A binder for this site on ComEB deoxycytidylate deaminase had to cover a largely hydrophobic surface without leaving the polar backbone beside it short of hydrogen-bond partners. Helices supplied aromatic and aliphatic side chains, next to a loop that ran into a strand.

Target sequence: MSWDSRWMDMAKLIATWSKDRSRTCGAVIVDDRNVLVSIGWNGFPRGIDDDVDARHERPAKYKWTEHAERNAIFNAAANGHPTRGCTMFLPWYPCADCARAIIQSGISAIVCTEPDWNDHIWAADFSVVKEMLEESEVSIRFYI

Starting minibinder, 64 residues: SRRQIIDGYTVLTWDIGEKKDSIVYIIQIIDPEGEPDLFVVELPKGKPIDSELVNALLKEAEEN

The two are predicted to dock like this:
Amino acid sequence: MSWDSRWMDMAKLIATWSKDRSRTCGAVIVDDRNVLVSIGWNGFPRGIDDDVDARHERPAKYKWTEHAERNAIFNAAANGHPTRGCTMFLPWYPCADCARAIIQSGISAIVCTEPDWNDHIWAADFSVVKEMLEESEVSIRFYI
Amino acid sequence: SRRQIIDGYTVLTWDIGEKKDSIVYIIQIIDPEGEPDLFVVELPKGKPIDSELVNALLKEAEEN
Repeated sequence: MSWDSRWMDMAKLIATWSKDRSRTCGAVIVDDRNVLVSIGWNGFPRGIDDDVDARHERPAKYKWTEHAERNAIFNAAANGHPTRGCTMFLPWYPCADCARAIIQSGISAIVCTEPDWNDHIWAADFSVVKEMLEESEVSIRFYI
Repeated sequence: SRRQIIDGYTVLTWDIGEKKDSIVYIIQIIDPEGEPDLFVVELPKGKPIDSELVNALLKEAEEN
């Protein structure tokens, strides 16, 4: 089993720890020696009560929930683990907010699932993310 | 995360989930030459991450 396969399977496993009621997300950050640096799944920030139903309902959930990618980055920061030069593994394509966080954290590579470039709702956002990553020289490769 | 040296291996452990009688761990074992291997294990609460576990995991990796 390849390291890409191992890390992608790990990201999918991490997603199963999410308590999100509609969509679960996982992310892993790995250094250039294939040593795990950080993990994250989407959910409420540390110490916040995630059993309050009102906080899971739209539109309130968009204020309470943190993304898997950003959680992985901030968990690395909170534990004193640098992310510069690392690779992030994601079982989907990052949104623009997360792409900005990935860039600013010094992560240099993303391995993820290819998005539907013709998606009626999200295609414009995916195009902005692609342009953003290309300009910042964050490499991306798609895992099949 | 937790770091140990066991029989010359670097053992990195992340606790990713607690169940009633067990804990789910990510364990990465790095050999003396720097080559990593990766495991997800569920262990009973209180079970140590020791030489016996490391040897069992490395044997399992050789079979795969």

All structures and binding effects described here were computed, and would need confirming by experiment.

The starting binder met the target through its second, third and fourth strands, which lay against helical residues from W3 to W17 and loop residues N34 to L36. Each round made replacements in the template, meaning the best design up to that point.

Round 1 tried L12→F + K19→Y + V40→I. Binder L12 and K19 had only grazed target V35 and W17, respectively, while V40 rested against target M10 and L13. Adding these replacements was predicted to make binding much weaker. No reliable pose emerged. Extra bulk may have crowded the interface, but no single replacement could be blamed.

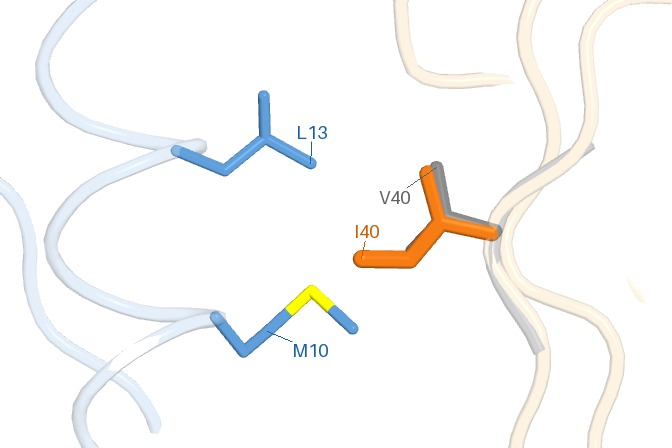
V40→I is overlaid on the earlier pose near target M10 and L13, with the old side chain gray, the new one orange and target residues blue. Here and below, any dashes link polar atoms that lie close in one sampled model; the text goes by what most predictions agree on, which may be fewer bonds.

Round 2 combined Q28→R + P36→S + L38→K. Binder Q28 had hydrogen-bonded to the backbone of target N34 and L36 and touched V35. Binder P36 had met target W3 and N34, and L38 had nestled against target W3, W7 and M10. The variant performed far worse than the template in prediction. It could not be placed with confidence, plausibly because it brought positive charges to a greasy surface and disturbed the backbone bonds.

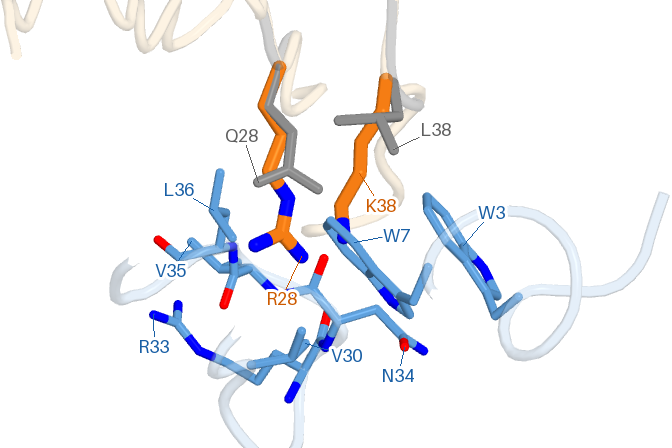
L38→K and Q28→R are overlaid on the earlier pose near target W3, W7, N34 and L36.

Round 3 made I30→V + L38→F. Binder I30 had leaned on target V35, and L38 on target W3, W7 and M10. The computed outcome, relative to the template, was a loss. The pose was uncertain. Both replacements were hydrophobic, which suggested that size or shape also mattered at one or both positions.

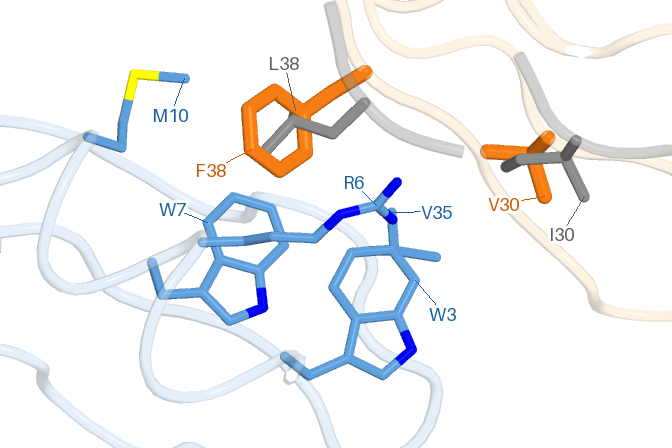
L38→F and I30→V appear with target W3, R6, W7, M10 and V35.

Round 4 tested E33→K + D37→Y. Binder E33, in a loop, had no lasting contact with the target, whereas D37 formed a salt bridge with target R6. Predicted binding strength seemed level with the template's, and the pair was not kept. Neither new side chain engaged the target steadily, so the salt bridge appeared dispensable, as ion pairs exposed to water often are.

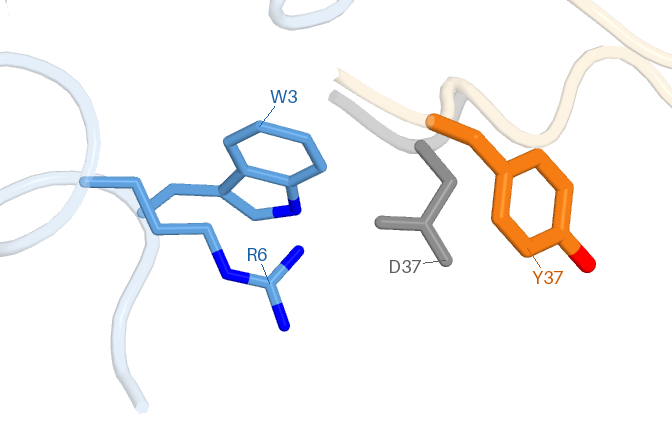
D37→Y appears beside target W3 and R6.

Round 5 introduced W14→M + Q28→L + D37→N. Binder W14 had covered target L36, Q28 had bonded to the target loop's backbone, and D37 had paired with target R6. Together the replacements were expected to weaken binding greatly. No dependable pose resulted. Leucine's inability to make glutamine's side-chain hydrogen bonds offered one explanation, and the loss of the ring at position 14 another.

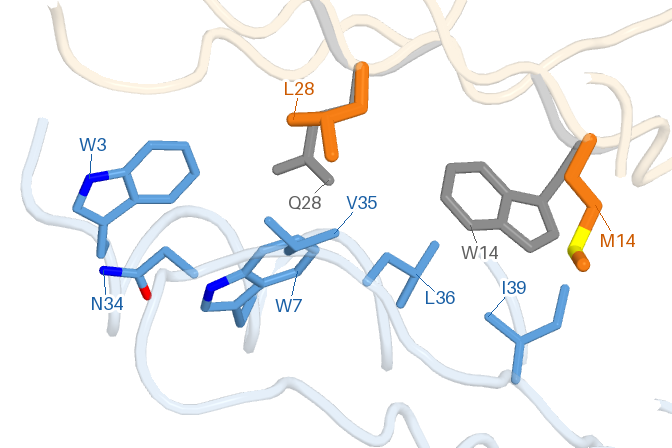
W14→M and Q28→L are overlaid on the earlier pose near target N34, V35, L36 and I39.

Round 6 paired I16→Y + Q28→I. Binder I16 had sat against target I14 and W17, and Q28 against the target's N34 to L36 loop. The modelled variant fared far worse than the template. Its placement was unresolved. The missing amide at position 28, the large ring at 16, or both could have been responsible.

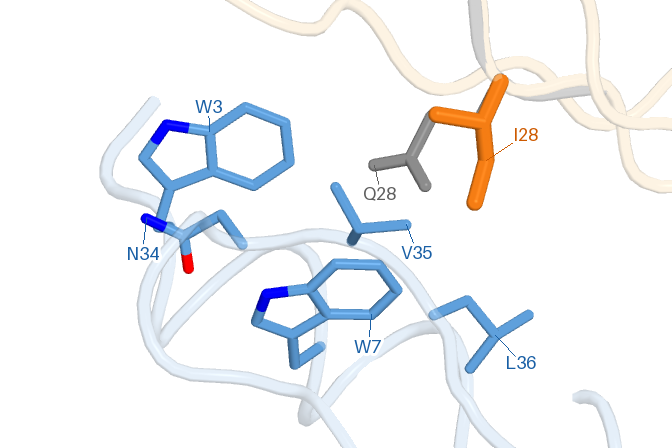
Q28→I is overlaid on the earlier pose near target N34, V35 and L36.

Round 7 made I16→L alone, at the second-strand position that had touched target I14 and W17. The predicted outcome against the template was a gain, and this variant became the new template. L16 kept the contact with target W17 but not I14, so the contacts did not explain the improvement. Leucine branches farther from the backbone than isoleucine, which may have allowed an easier fit beside the tryptophan.

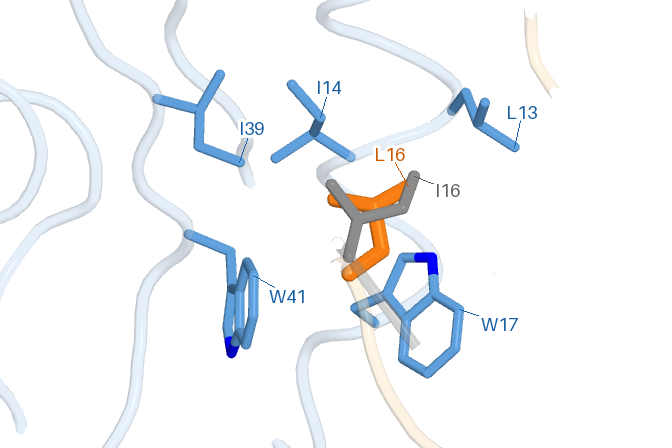
I16→L appears among target L13, I14, W17, I39 and W41.

Round 8 tried W14→F + V24→F. Binder W14 had lain on target L36, and V24, in the third strand, on target W17. Computed binding strength seemed higher than for the template, and both replacements were carried forward. F14 reached target V37 as well as L36, while F24 stayed on W17. Elsewhere, binder S1 and E35 gained hydrogen bonds to target H81 and W3, respectively, while binder P36 left target N34 and D37 lost its salt bridge. A better-seated ring at 14 or broader aromatic contact at 24 could have helped, but their effects were not separated.

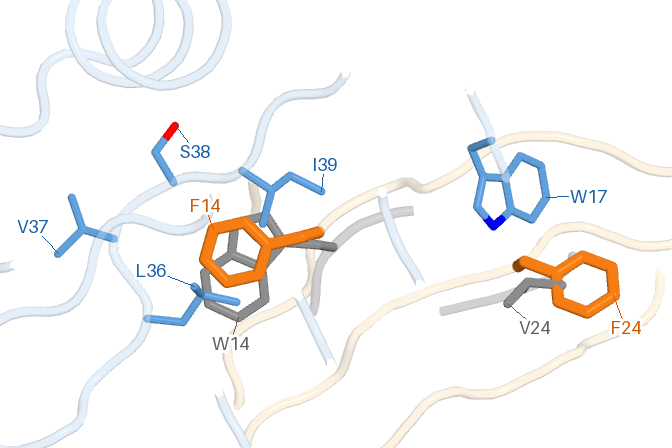
W14→F and V24→F appear with target W17, L36, V37, S38 and I39.

Round 9 combined K19→V + E35→D + P36→E. Binder K19 by now rested on target W17, while E35 hydrogen-bonded to target W3 and P36 lay against that same tryptophan. Adding the set was predicted to make binding far weaker. No trustworthy pose was found. Trading proline's rigid ring for a carboxylate beside an aromatic surface was one possible cost, and shortening the other two side chains was another.

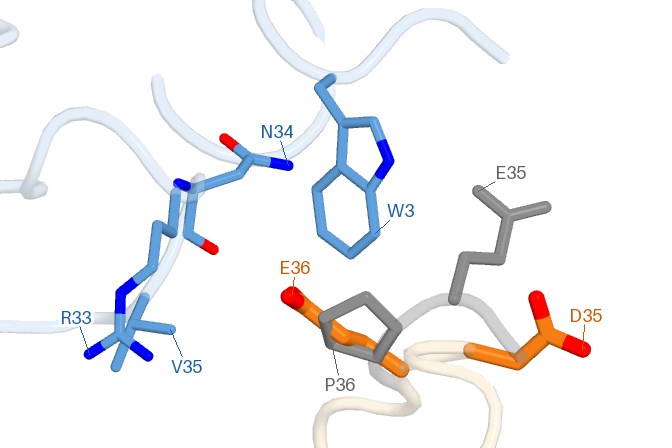
P36→E and E35→D appear near target W3, R33, N34 and V35.

Round 10 tested S1→H + G17→V + P36→V. Binder S1 had hydrogen-bonded to target H81, G17 had brushed target W17, and P36 had touched target W3. In the prediction, this variant performed much worse than the template. Its binding geometry remained uncertain, so a lost hydrogen bond, crowding at the former glycine and removal of the proline all stayed possible causes.

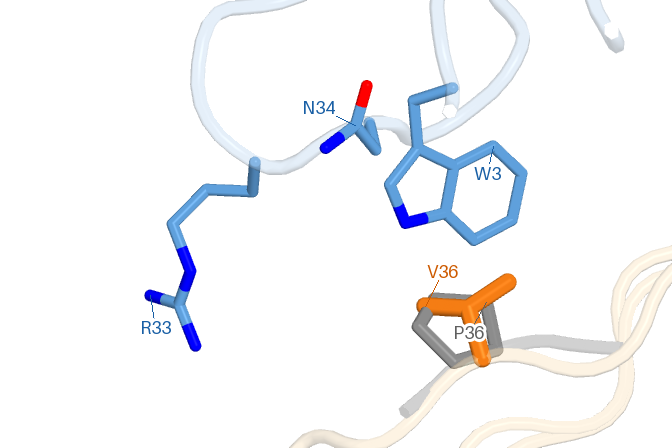
P36→V appears beside target W3, R33 and N34.

Round 11 introduced F14→D + G17→M + K19→R along the second strand. Binder F14 had covered target L36 and V37, while G17 skimmed target W17 and K19 leaned on it. The modelled outcome, compared with the template, was a heavy loss. The binder adopted a different pose, with D14 against target N79 and H81, hydrogen-bonding to the latter, and M17 against target W41, G43 and N71. Binder R19 bonded to the backbone of target W17 but pressed against the target's own K19, a like charge. Aspartate may have been poorly tolerated on the original hydrophobic patch.

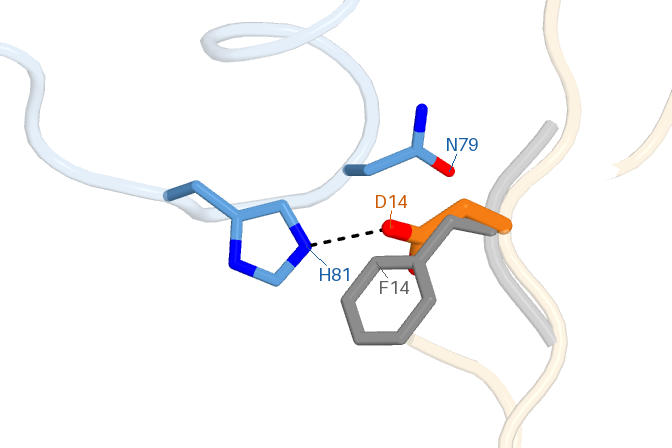
F14→D appears near target N79 and H81, with the old binder overlaid on the new pose.

Round 12 made D21→K + D37→Y + V40→T. Binder D21, in a loop, and D37 had no persistent target partners, while V40 touched target M10 and L13. Predicted binding appeared stronger than for the template, and all three replacements were retained. K21 and Y37 made no steady contact, T40 kept only target L13, and binder E35 lost its hydrogen bond to target W3. These contacts left the gain unexplained. Removing two negative charges might have helped, as might threonine's greater polarity at a size close to valine's.

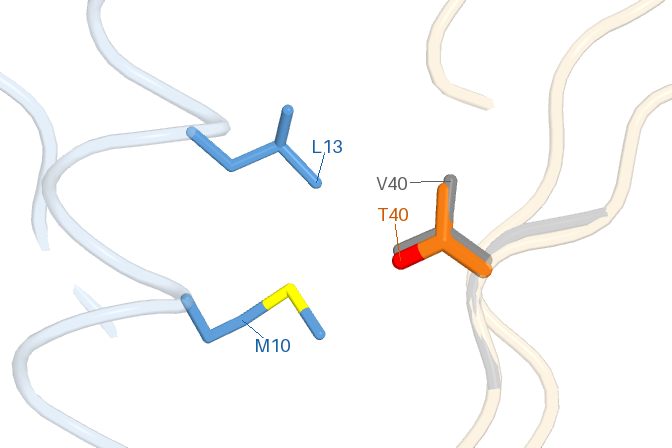
V40→T appears beside target M10 and L13.

Round 13 tried L16→V + Q28→N + L38→Y. Binder L16 had touched target W17, Q28 had held the target loop's backbone, and L38 had met target W3, W7 and M10. These replacements were expected to weaken binding sharply. In a changed pose, V16 touched target I39 and N75, with a backbone hydrogen bond to N75. Binder N28 had no stable partner, and Y38 lay on target V35 and L36. The shorter amide may have failed to reach the loop, although either accompanying replacement could also have caused the shift.

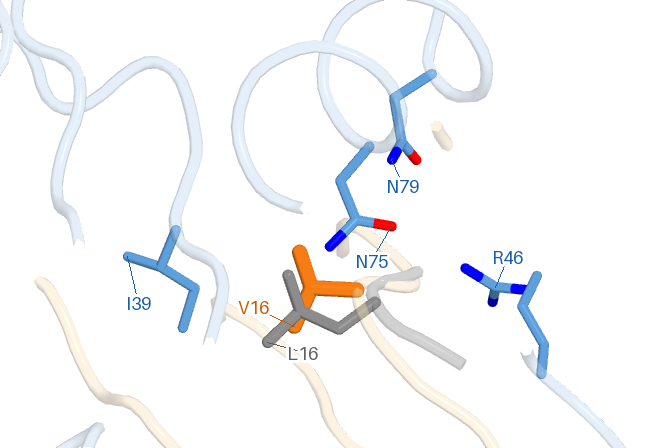
L16→V appears near target I39, R46, N75 and N79, with the old binder overlaid on the new pose.

Round 14 isolated L16→V, at the binder's contact with target W17. The variant was predicted to perform far worse than the template. V16 still touched W17, and binder F24 gained contact with target L13, so no lost partner accounted for the drop. Valine, shorter and branched at its beta carbon, probably met the tryptophan less well.

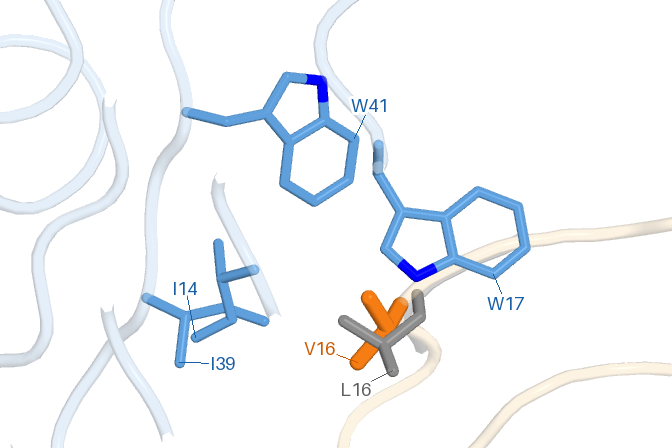
L16→V appears among target I14, W17, I39 and W41.

Round 15 paired K19→L + Q28→T. Binder K19 had lain along target W17, and Q28 had bonded to the backbone of target N34 and L36. Relative to the template, the computed outcome was a large loss. No convincing pose was obtained. Threonine, though polar, likely lacked glutamine's reach, but a cost from replacing the lysine could not be excluded.

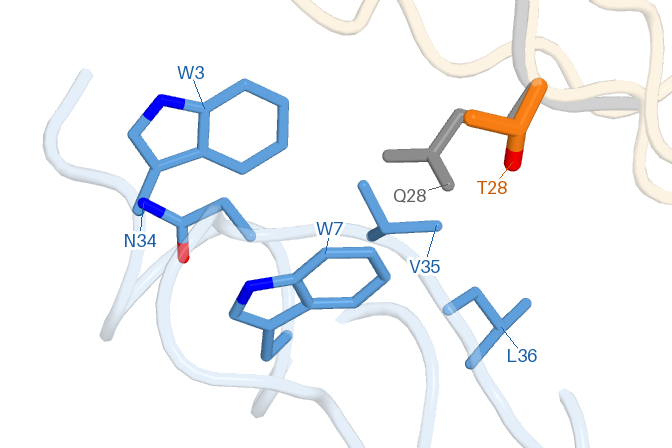
Q28→T is overlaid on the earlier pose near target N34, V35 and L36.

Round 16 made L16→I, returning the starting residue to the position where leucine touched target W17. Modelled binding strength seemed far lower than for the template. I16 contacted both target W17 and I39, so an added neighbor was no guarantee of a better fit. Together with rounds 7 and 14, this suggested that beta branching suited the position poorly.

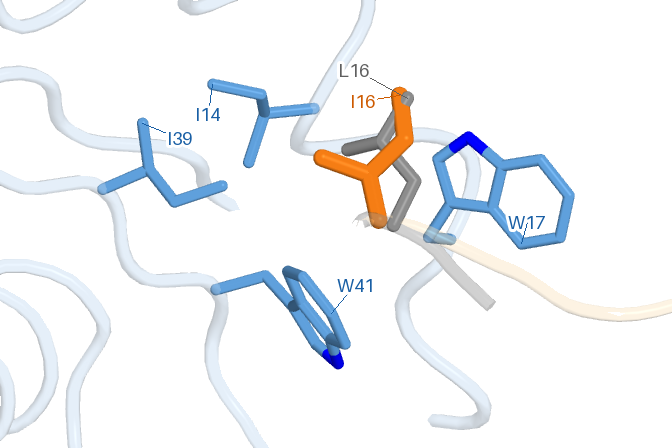
L16→I appears among target I14, W17, I39 and W41.

Round 17 combined K19→M + F24→M + Q28→W. Binder K19 and F24 had both rested on target W17, while Q28 hydrogen-bonded to the target loop. Adding these replacements was predicted to make binding much weaker. The binder could not be positioned reliably. A bulky indole was unlikely to reproduce glutamine's bonds, and the methionines may also have loosened the packing around target W17.

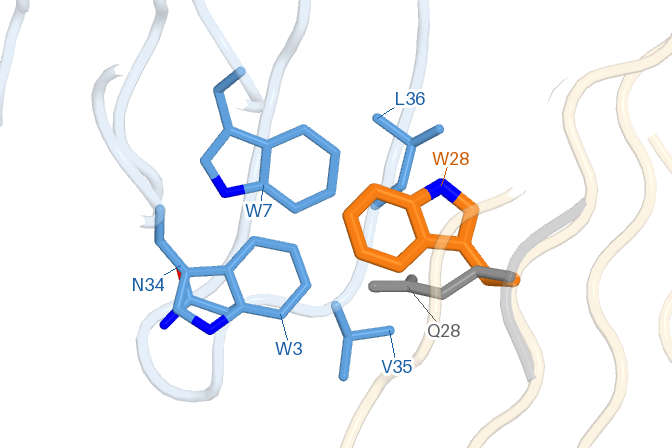
Q28→W is overlaid on the earlier pose near target W3, W7, N34, V35 and L36.

Round 18 tested L16→I + T40→V. Binder L16 had contacted target W17, and T40 target L13. Against the target, the modelled variant performed far worse than the template. I16 touched target W17 and I39, and V40 touched target M10 and L13. Since L16→I alone had produced a large predicted loss, the result said little about valine at position 40.

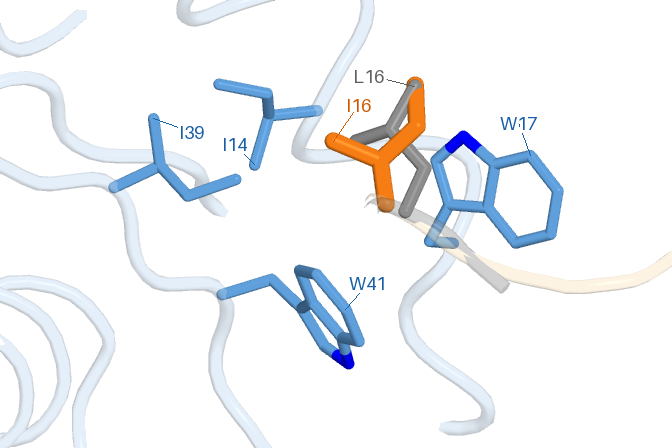
L16→I appears with target I14, W17, I39 and W41.

The best design overall came from round 12. It carried W14→F + I16→L + D21→K + V24→F + D37→Y + V40→T, had a confidently modelled interface, and was predicted to bind far better than the starting design.

Final sequence: SRRQIIDGYTVLTFDLGEKKKSIFYIIQIIDPEGEPYLFTVELPKGKPIDSELVNALLKEAEEN

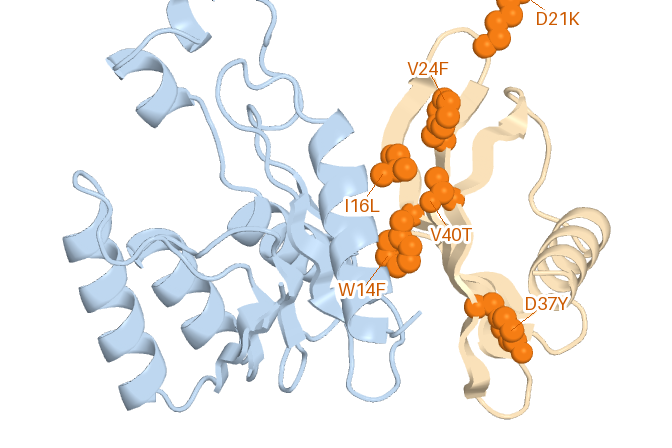
The whole final complex shows the target in pale blue and the binder in pale orange, with side chains that differ from the start as orange spheres.

Overall, the predictions favored a closely fitted hydrophobic face with a polar anchor. Around target W17, they favored binder L16, accompanied by F24 and the long side chain of K19. Leucine at 16 was the best-supported choice, because single replacements showed it outperforming both isoleucine and valine. Binder F14, whose benefit was seen only together with F24, covered target L36 and V37. Binder I26, never varied, lay on target M10, I14 and I39, and I30 on target V35. In the fourth strand, L38 met target W3, W7 and M10, P36 met target W3, and the small T40 met target L13.

The apparent anchor was binder Q28, with an amide long enough to bond to the backbone of target N34 and L36. Every variant lacking it fared far worse in prediction, though each carried other replacements too. Binder S1 added a hydrogen bond to target H81, whereas the salt bridge to target R6 seemed unnecessary. The predictions argued most clearly against beta branching at binder position 16 and, on the weaker evidence of combined replacements, against giving up Q28 or P36, placing charge at 14 or 38, or enlarging L38 to an aromatic ring.